# Side-chain replacements in a nanobody against a GIY-YIG nuclease family protein

An exposed β-strand flanked by helices poses a mixed chemical problem. Its backbone needs hydrogen-bond partners if a binder displaces water, while the surrounding side chains present hydrophobic surface interspersed with charge. The site considered here is of this kind and belongs to a GIY-YIG nuclease family protein from Bacteroidota. All structures and binding outcomes below are computed predictions, not experimental measurements.

Target sequence, which may be one domain of the protein: MFFVYVIKSRNFEFLYKGHCQDLEERLKQHNAGQTKSIKSYIPFDLIYHEQFESRPEAIKREKYFKSAAGRRYLKSKLAP

Starting nanobody (VHH) sequence: QVQLVETGGGLVQAGGSLRLSCAASGRTISSYHIAWFRQAPGTEREFVALIYTFGMKQYADSVKGRFVISRDNDKNMAYLQMNSLKSEDTAIYYCGAVSSRGPLYGFRPGSYDYWGQGTQVTVSS

Computed backbone of the complex, before any changes:
């Protein structure tokens, strides 16, 4: 089982998109500073995820979320 | 189909504690994410706490350190332990459920497919 996820910084207006097999462990890794490019935005909360049966599907969805169209989708999906 | 019934609400003095229960029937909750929301008069339904099927928990900032969400899949129950209650915690509390197979934005009430009727919590000063 694979996940595409969105995490949000608690202290900054910043989102990060990724994929993983274990959401809880991956969030712990991010909050421990193991993703160097975003460690200045710690701590993070998991705000959104989708699950997939295969890694290629999850990778494709992550690439979409990082595109302009995907950012618009997430803005709409995560709006109140 | 999942039916949810909240119990355990009531009147409690500020600083006190209360435990809410969410009894599920129709299906086991083992494949459902469970959340508590609350609504005070004149406000929108507000996120309180979420417990995922895989055990991870998330809380609204206003309740962190005071409230604990839990689940017992064998009894088909979820719980909200509320400690150090404040007058601003006064609200109707609802439990909600959503299948773990779909996408989830867990902080939004529209993401949940099943709701209980709610239970009133009143915190007096």
């Amino acid at each position: 089982m694979f996940f595409v996820y969105v995490i949000k910084s608690r202290n900054f207006e910043f989102l990060y998109k990724g994929h993983c097999q274990d959401l809880e462990e991956r969030l712990k890794q991010h909050n421990a500073g193991q993703t160097k490019s975003i460690k200045s935005y710690i701590p993070f909360d998991l705000i959104y995820h989708e699950q997939f049966e295969s890694r290629p599907e999850a990778i494709k969805r992550e690439k979409y979320f990082k595109s302009a169209a995907g950012r618009r989708y997430l803005k709409s999906k995560l709006a109140p | 189909q999942v039916q949810l019934v909240e119990t355990g609400g009531g009147l409690v003095q500020a600083g006190g504690s209360l435990r809410l229960s969410c009894a599920a029937s129709g299906r086991t909750i083992s494949s459902y994410h469970i959340a508590w929301f609350r609504q005070a008069p004149g406000t929108e339904r507000e996120f309180v706490a979420l417990i995922y099927t895989f055990g991870m928990k998330q809380y609204a900032d206003s309740v962190k350190g005071r409230f604990v969400i839990s689940r017992d899949n064998d009894k088909n129950m979820a719980y909200l332990q509320m400690n150090s209650l404040k007058s601003e915690d006064t609200a109707i509390y609802y439990c909600g459920a959503v299948s773990s197979r779909g996408p989830l934005y867990g902080f939004r009430p529209g993401s949940y497919d099943y709701w209980g009727q709610g239970t009133q919590v009143t915190v007096s000063s």

Numbering is sequential along each chain and follows no antibody scheme. Each candidate is made from, and compared with, the best design so far, called the working design.

## The starting interface

In the binder's CDR2 loop, Tyr52 rests against target Leu46 and His49, Phe54 against Leu23, and Met56 against Glu24, Leu27 and Leu46. Binder Gln58 hydrogen-bonds to the backbone of target Leu46.

In CDR3, Leu104 forms a main-chain hydrogen bond with target His49. Around it, binder Pro103 contacts target Tyr48, Tyr105 contacts Ile47 and Leu78, and Phe107 contacts Ile47. Binder Arg108 hydrogen-bonds to the backbone of target Lys77 and Ala79.

## CDR3 positions 100 and 102 and the CDR2 tyrosine

Predicted binding after Ser100→Glu is about unchanged, and the working design is kept. This CDR3 position only grazes target Gln51 with either side chain, so the added carboxylate finds no evident partner. A new contact between binder Phe54 and target Glu24 brings no clear benefit.

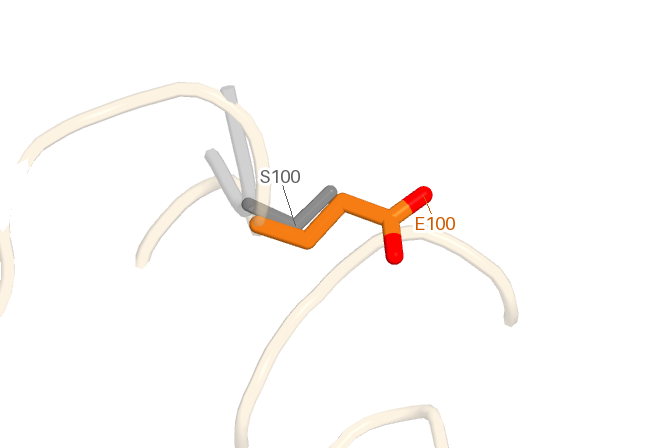
Ser100→Glu is shown with the old side chain gray and the new one orange; target residues, blue in close-ups, are too distant to be drawn here. Dashes in these pictures mark polar contacts in a single prediction; the text counts only contacts that most of the models share.

The Tyr52→Asn candidate is predicted to bind more weakly than the working design and is set aside. The CDR2 tyrosine lies against target Leu46 and His49, whereas asparagine yields no reliable binding pose. A short, polar amide probably cannot cover the strand surface that the ring occupies.

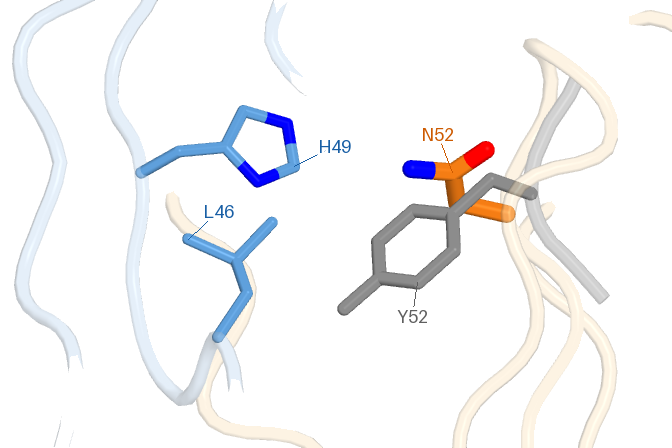
Tyr52→Asn is shown with target Leu46 and His49.

Under Gly102→Ala, computed affinity goes up, and this candidate becomes the working design. Neither residue makes a persistent contact with the target, so contacts do not explain the gain. One possibility is that alanine, which allows fewer backbone conformations than glycine, steadies CDR3 just before the segment that meets the strand.

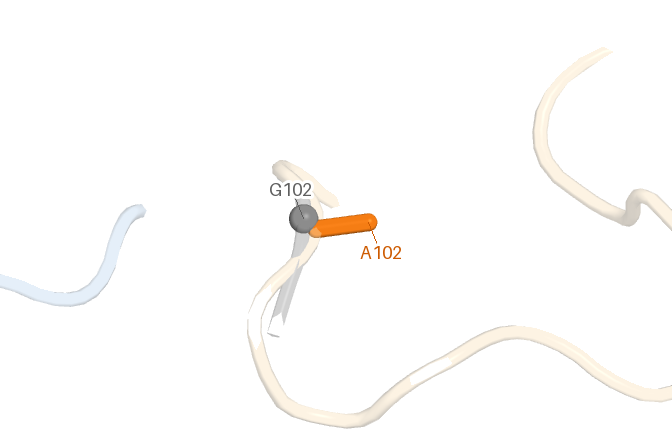
Gly102→Ala is shown with no target residue near enough to draw.

Tyr52→Pro, placed in the working design, shifts predicted binding very unfavorably and is not kept. The packing on target Leu46 and His49 gives way to a complex that cannot be placed with confidence. Proline removes both the aromatic ring and a backbone NH, and it may also distort CDR2.

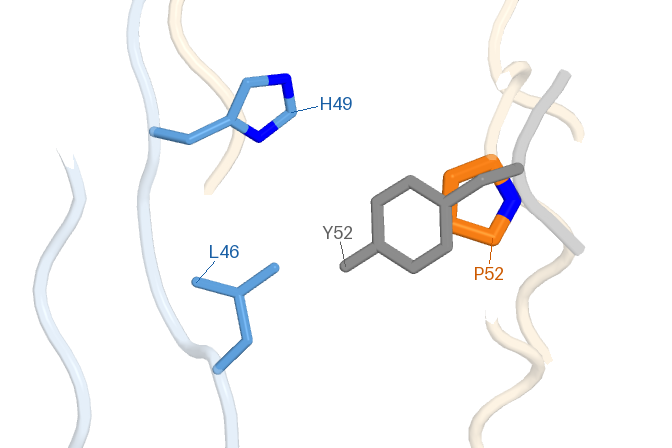
Tyr52→Pro appears beside target Leu46 and His49.

With Ser100→Leu, interaction with the target is expected to be strongly disfavored, so serine stays. Serine only brushes target Gln51, yet the leucine candidate has no dependable pose. Because glutamate is tolerated here in the starting design, size alone is an unlikely cause. A branched, nonpolar side chain may instead disturb the conformation of CDR3.

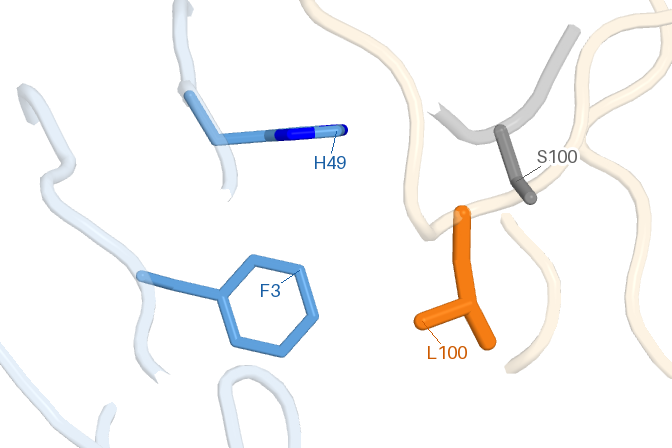
Ser100→Leu is shown with target Phe3 and His49.

Modelled binding after Tyr52→Ser is greatly reduced, and the working design stands. Serine keeps a hydroxyl but lacks the ring that meets target Leu46 and His49, and the binder's placement becomes uncertain. A hydroxyl on a short side chain appears to be no substitute for that packing.

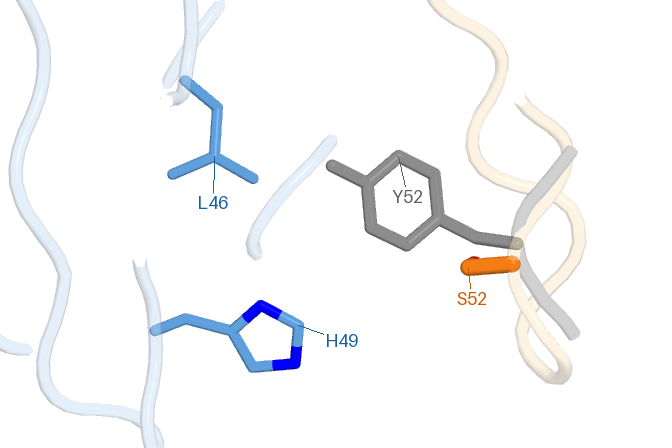
Tyr52→Ser is drawn with target Leu46 and His49.

## The CDR3 arginines and the surroundings of target His49

The Arg108→Ser candidate is predicted to bind about as strongly as the working design and is not carried forward. In the working design, this CDR3 arginine hydrogen-bonds to the backbone of target Ala79 and lies against Pro80. Serine makes no lasting target contact, and binder Tyr105 also loses its contact with target Ile47. The arginine's interactions seem to add little, perhaps because they involve an exposed chain end where water competes well.

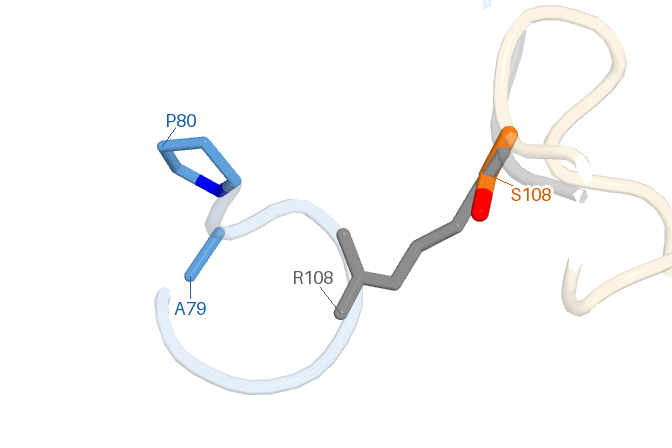
Arg108→Ser is shown with target Ala79 and Pro80.

Under Arg108→Pro, predicted affinity falls sharply, and arginine is retained. No trustworthy pose emerges. Losing the contacts with target Ala79 and Pro80 is unlikely to be the reason, since serine gives them up without evident cost. More plausibly, proline's constrained backbone and missing NH do not fit this part of CDR3.

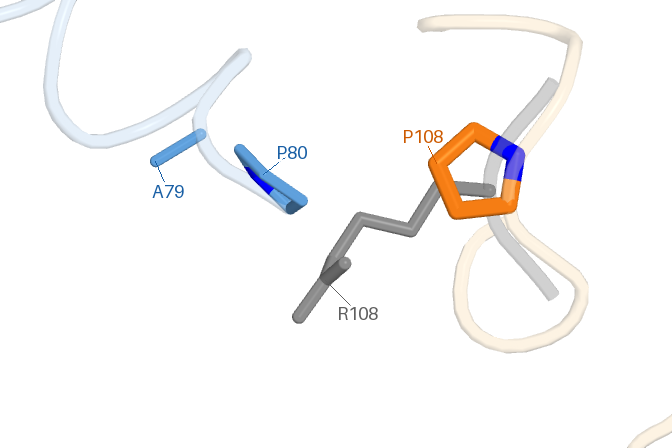
Arg108→Pro appears beside target Ala79 and Pro80.

Arg101→Thr leaves computed binding roughly where it was, and the working design is unchanged. Both residues make only glancing contact with target Gln51. Neither the length nor the positive charge of arginine seems necessary at this CDR3 position.

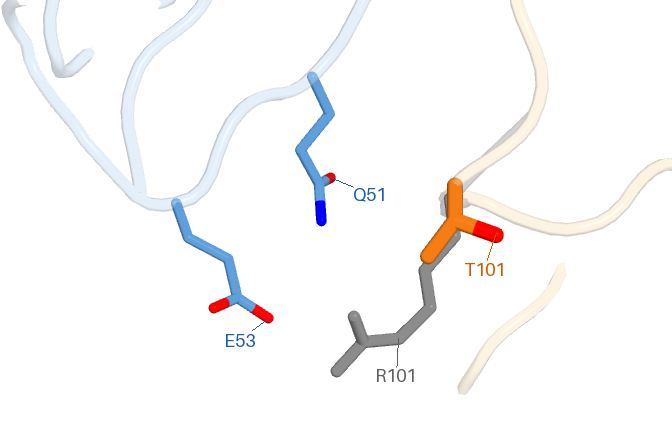
Arg101→Thr is shown with target Gln51 and Glu53.

With Tyr52→Ile, the modelled interaction is strongly disfavored, and the replacement is dropped. Isoleucine is hydrophobic, but it gives no well-defined pose in place of tyrosine's packing on target Leu46 and His49. This suggests that the site needs the reach or flat shape of the ring as well as nonpolar surface.

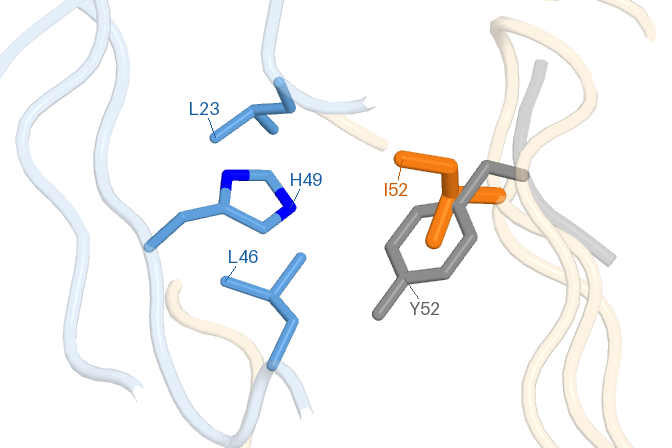
Tyr52→Ile is drawn with target Leu23, Leu46 and His49.

Predicted binding after His33→Asn is essentially unchanged, so histidine remains. This CDR1 residue lies at the fringe of target His49 both before and after the replacement. Exchanging one polar side chain for another apparently matters little at so marginal a contact.

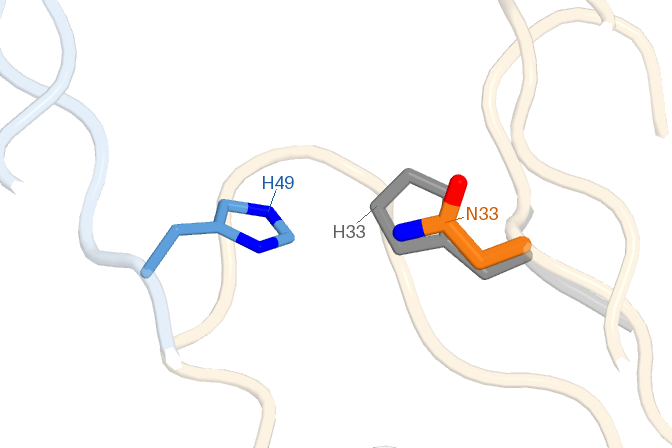
His33→Asn is shown with target His49.

## Positions along the target strand and adjacent helix

The Tyr105→Phe candidate is predicted to bind more strongly and becomes the working design, carrying Ala102 with it. At this CDR3 position, tyrosine contacts target Ile47, Tyr48 and Leu78 and hydrogen-bonds to the Leu78 backbone. Phenylalanine gives up that bond and the Ile47 contact, keeps Tyr48 and Leu78, and adds target Tyr73, Leu74 and Lys77. Without the hydroxyl, the ring can probably settle further against the nonpolar surface between strand and helix.

Other contacts shift as well and may contribute. Binder His33 now touches and hydrogen-bonds to target His49, while binder Arg108 gains a hydrogen bond to the target Lys77 backbone and loses its packing on Pro80.

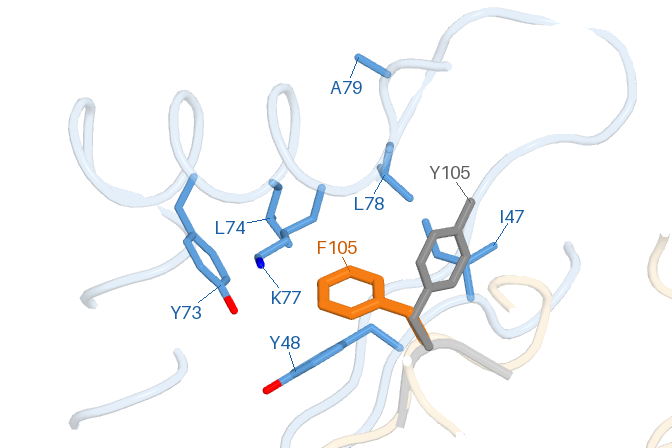
Tyr105→Phe is shown with target Ile47, Tyr48, Tyr73, Leu74, Lys77, Leu78 and Ala79.

Under Tyr52→Ala, computed affinity drops steeply, and tyrosine is kept. A methyl group is presumably too small to span target Leu46 and His49, and the binder is no longer placed reliably. Even with Phe105 present, the interface appears to depend on the CDR2 ring.

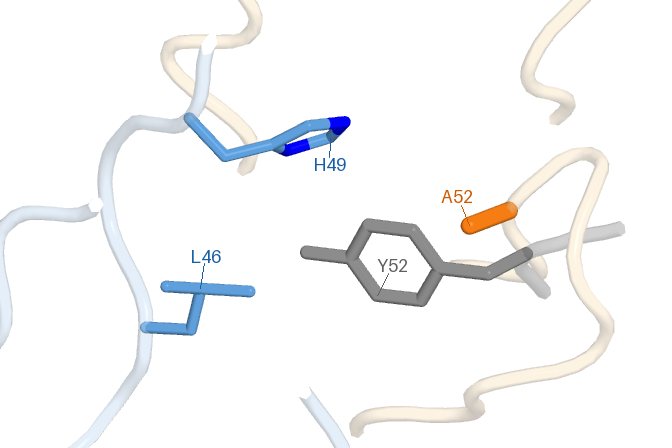
Tyr52→Ala appears beside target Leu46 and His49.

Phe107→Val shifts predicted binding far in the unfavorable direction and is not adopted. The CDR3 phenylalanine rests on target Ile47, whereas valine holds no consistent target contact. Binder Phe105 also loses its contact with target Leu74, and a salt bridge present in the working design between binder framework Asp61 and target Arg10 disappears. The larger ring may both reach the strand and help position neighboring parts of the binder.

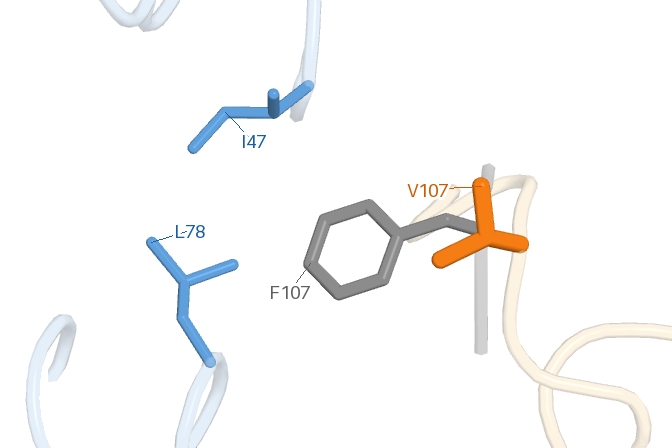
Phe107→Val is drawn with target Ile47 and Leu78.

With Gly106→Arg, interaction with the target is predicted to be disfavored, and the working design stays as it is. Glycine at this CDR3 position scarcely meets target Ile47. Arginine gains a main-chain hydrogen bond with that residue and a salt bridge to target Asp45, so the contacts alone do not explain the decline. The cost of desolvating and ordering a long, charged side chain may outweigh both gains.

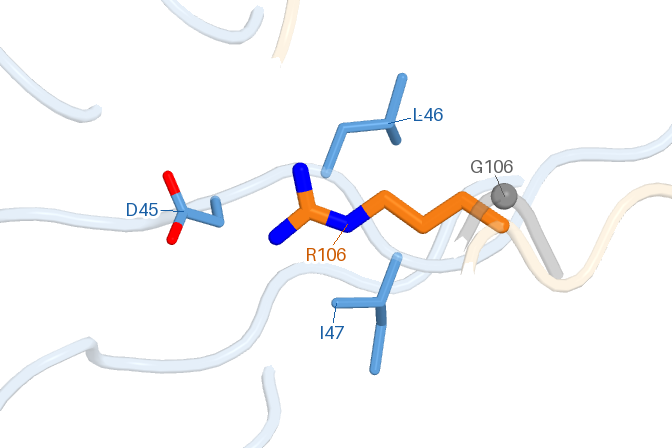
Gly106→Arg is shown with target Asp45, Leu46 and Ile47.

Predicted binding after Gly106→Val is greatly improved, and the replacement joins the working design. Where glycine only skims target Ile47, valine packs against it and forms a main-chain hydrogen bond with it. Arginine makes the same bond, so the difference probably lies in the side chain: valine is compact, nonpolar and β-branched, which suits an extended backbone beside a hydrophobic strand residue. The gain comes even though binder His33 loses its hydrogen bond and packing with target His49, and binder Tyr52 no longer rests on target Leu46.

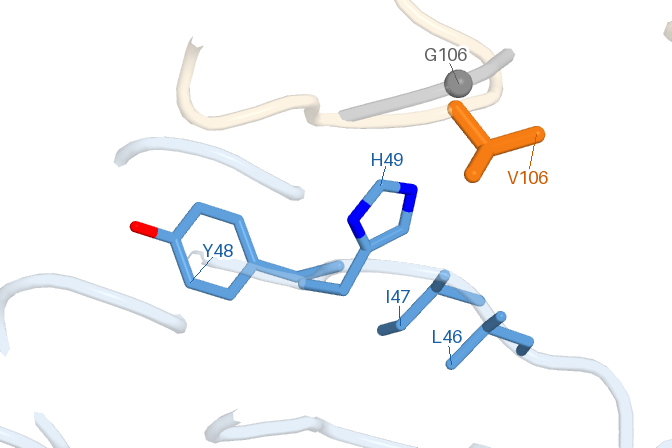
Gly106→Val is shown with target Leu46, Ile47, Tyr48 and His49.

## The interface as a whole

The best design overall carries Gly102→Ala + Tyr105→Phe + Gly106→Val. It is predicted to bind far better than the starting nanobody, and its interface is modelled with confidence.

Final sequence: QVQLVETGGGLVQAGGSLRLSCAASGRTISSYHIAWFRQAPGTEREFVALIYTFGMKQYADSVKGRFVISRDNDKNMAYLQMNSLKSEDTAIYYCGAVSSRAPLFVFRPGSYDYWGQGTQVTVSS

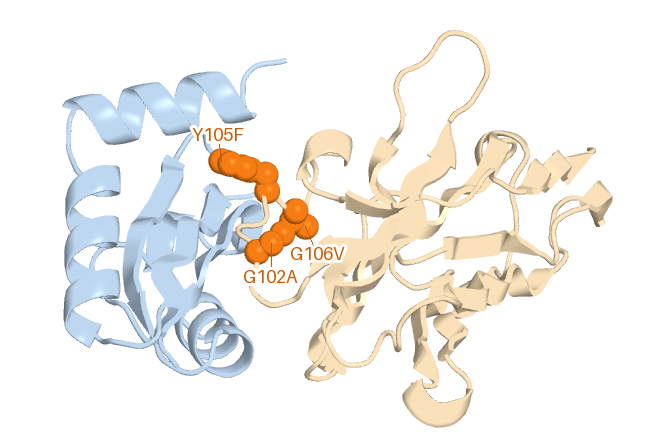
The whole final complex is shown with the target pale blue, the binder pale orange and the side chains that differ from the start as orange spheres.

The predictions favor a binder whose CDR3 pairs with the target strand and surrounds that pairing with nonpolar side chains. Binder Leu104 and Val106 supply the main-chain hydrogen bonds to target His49 and Ile47, respectively. Position 106 does best with compact, hydrophobic valine, position 105 with a hydroxyl-free ring that reaches the target helix, and position 107 with a phenylalanine against target Ile47. Alanine is preferred to glycine at 102, possibly for loop shape. In CDR2, tyrosine at 52 against target His49 outperforms every replacement tried, although no other aromatic residue is tested. Binder Met56, Gln58, Asp61, Pro103 and Leu104 all contact the target but are never varied, so their preferences remain open.

The predictions are largely indifferent to the peripheral polar replacements Asn33, Glu100, Thr101 and Ser108. They favor avoiding small or aliphatic residues at binder position 52, valine at 107, proline at 52 or 108, leucine at 100, and arginine at 106, even though that arginine forms a salt bridge.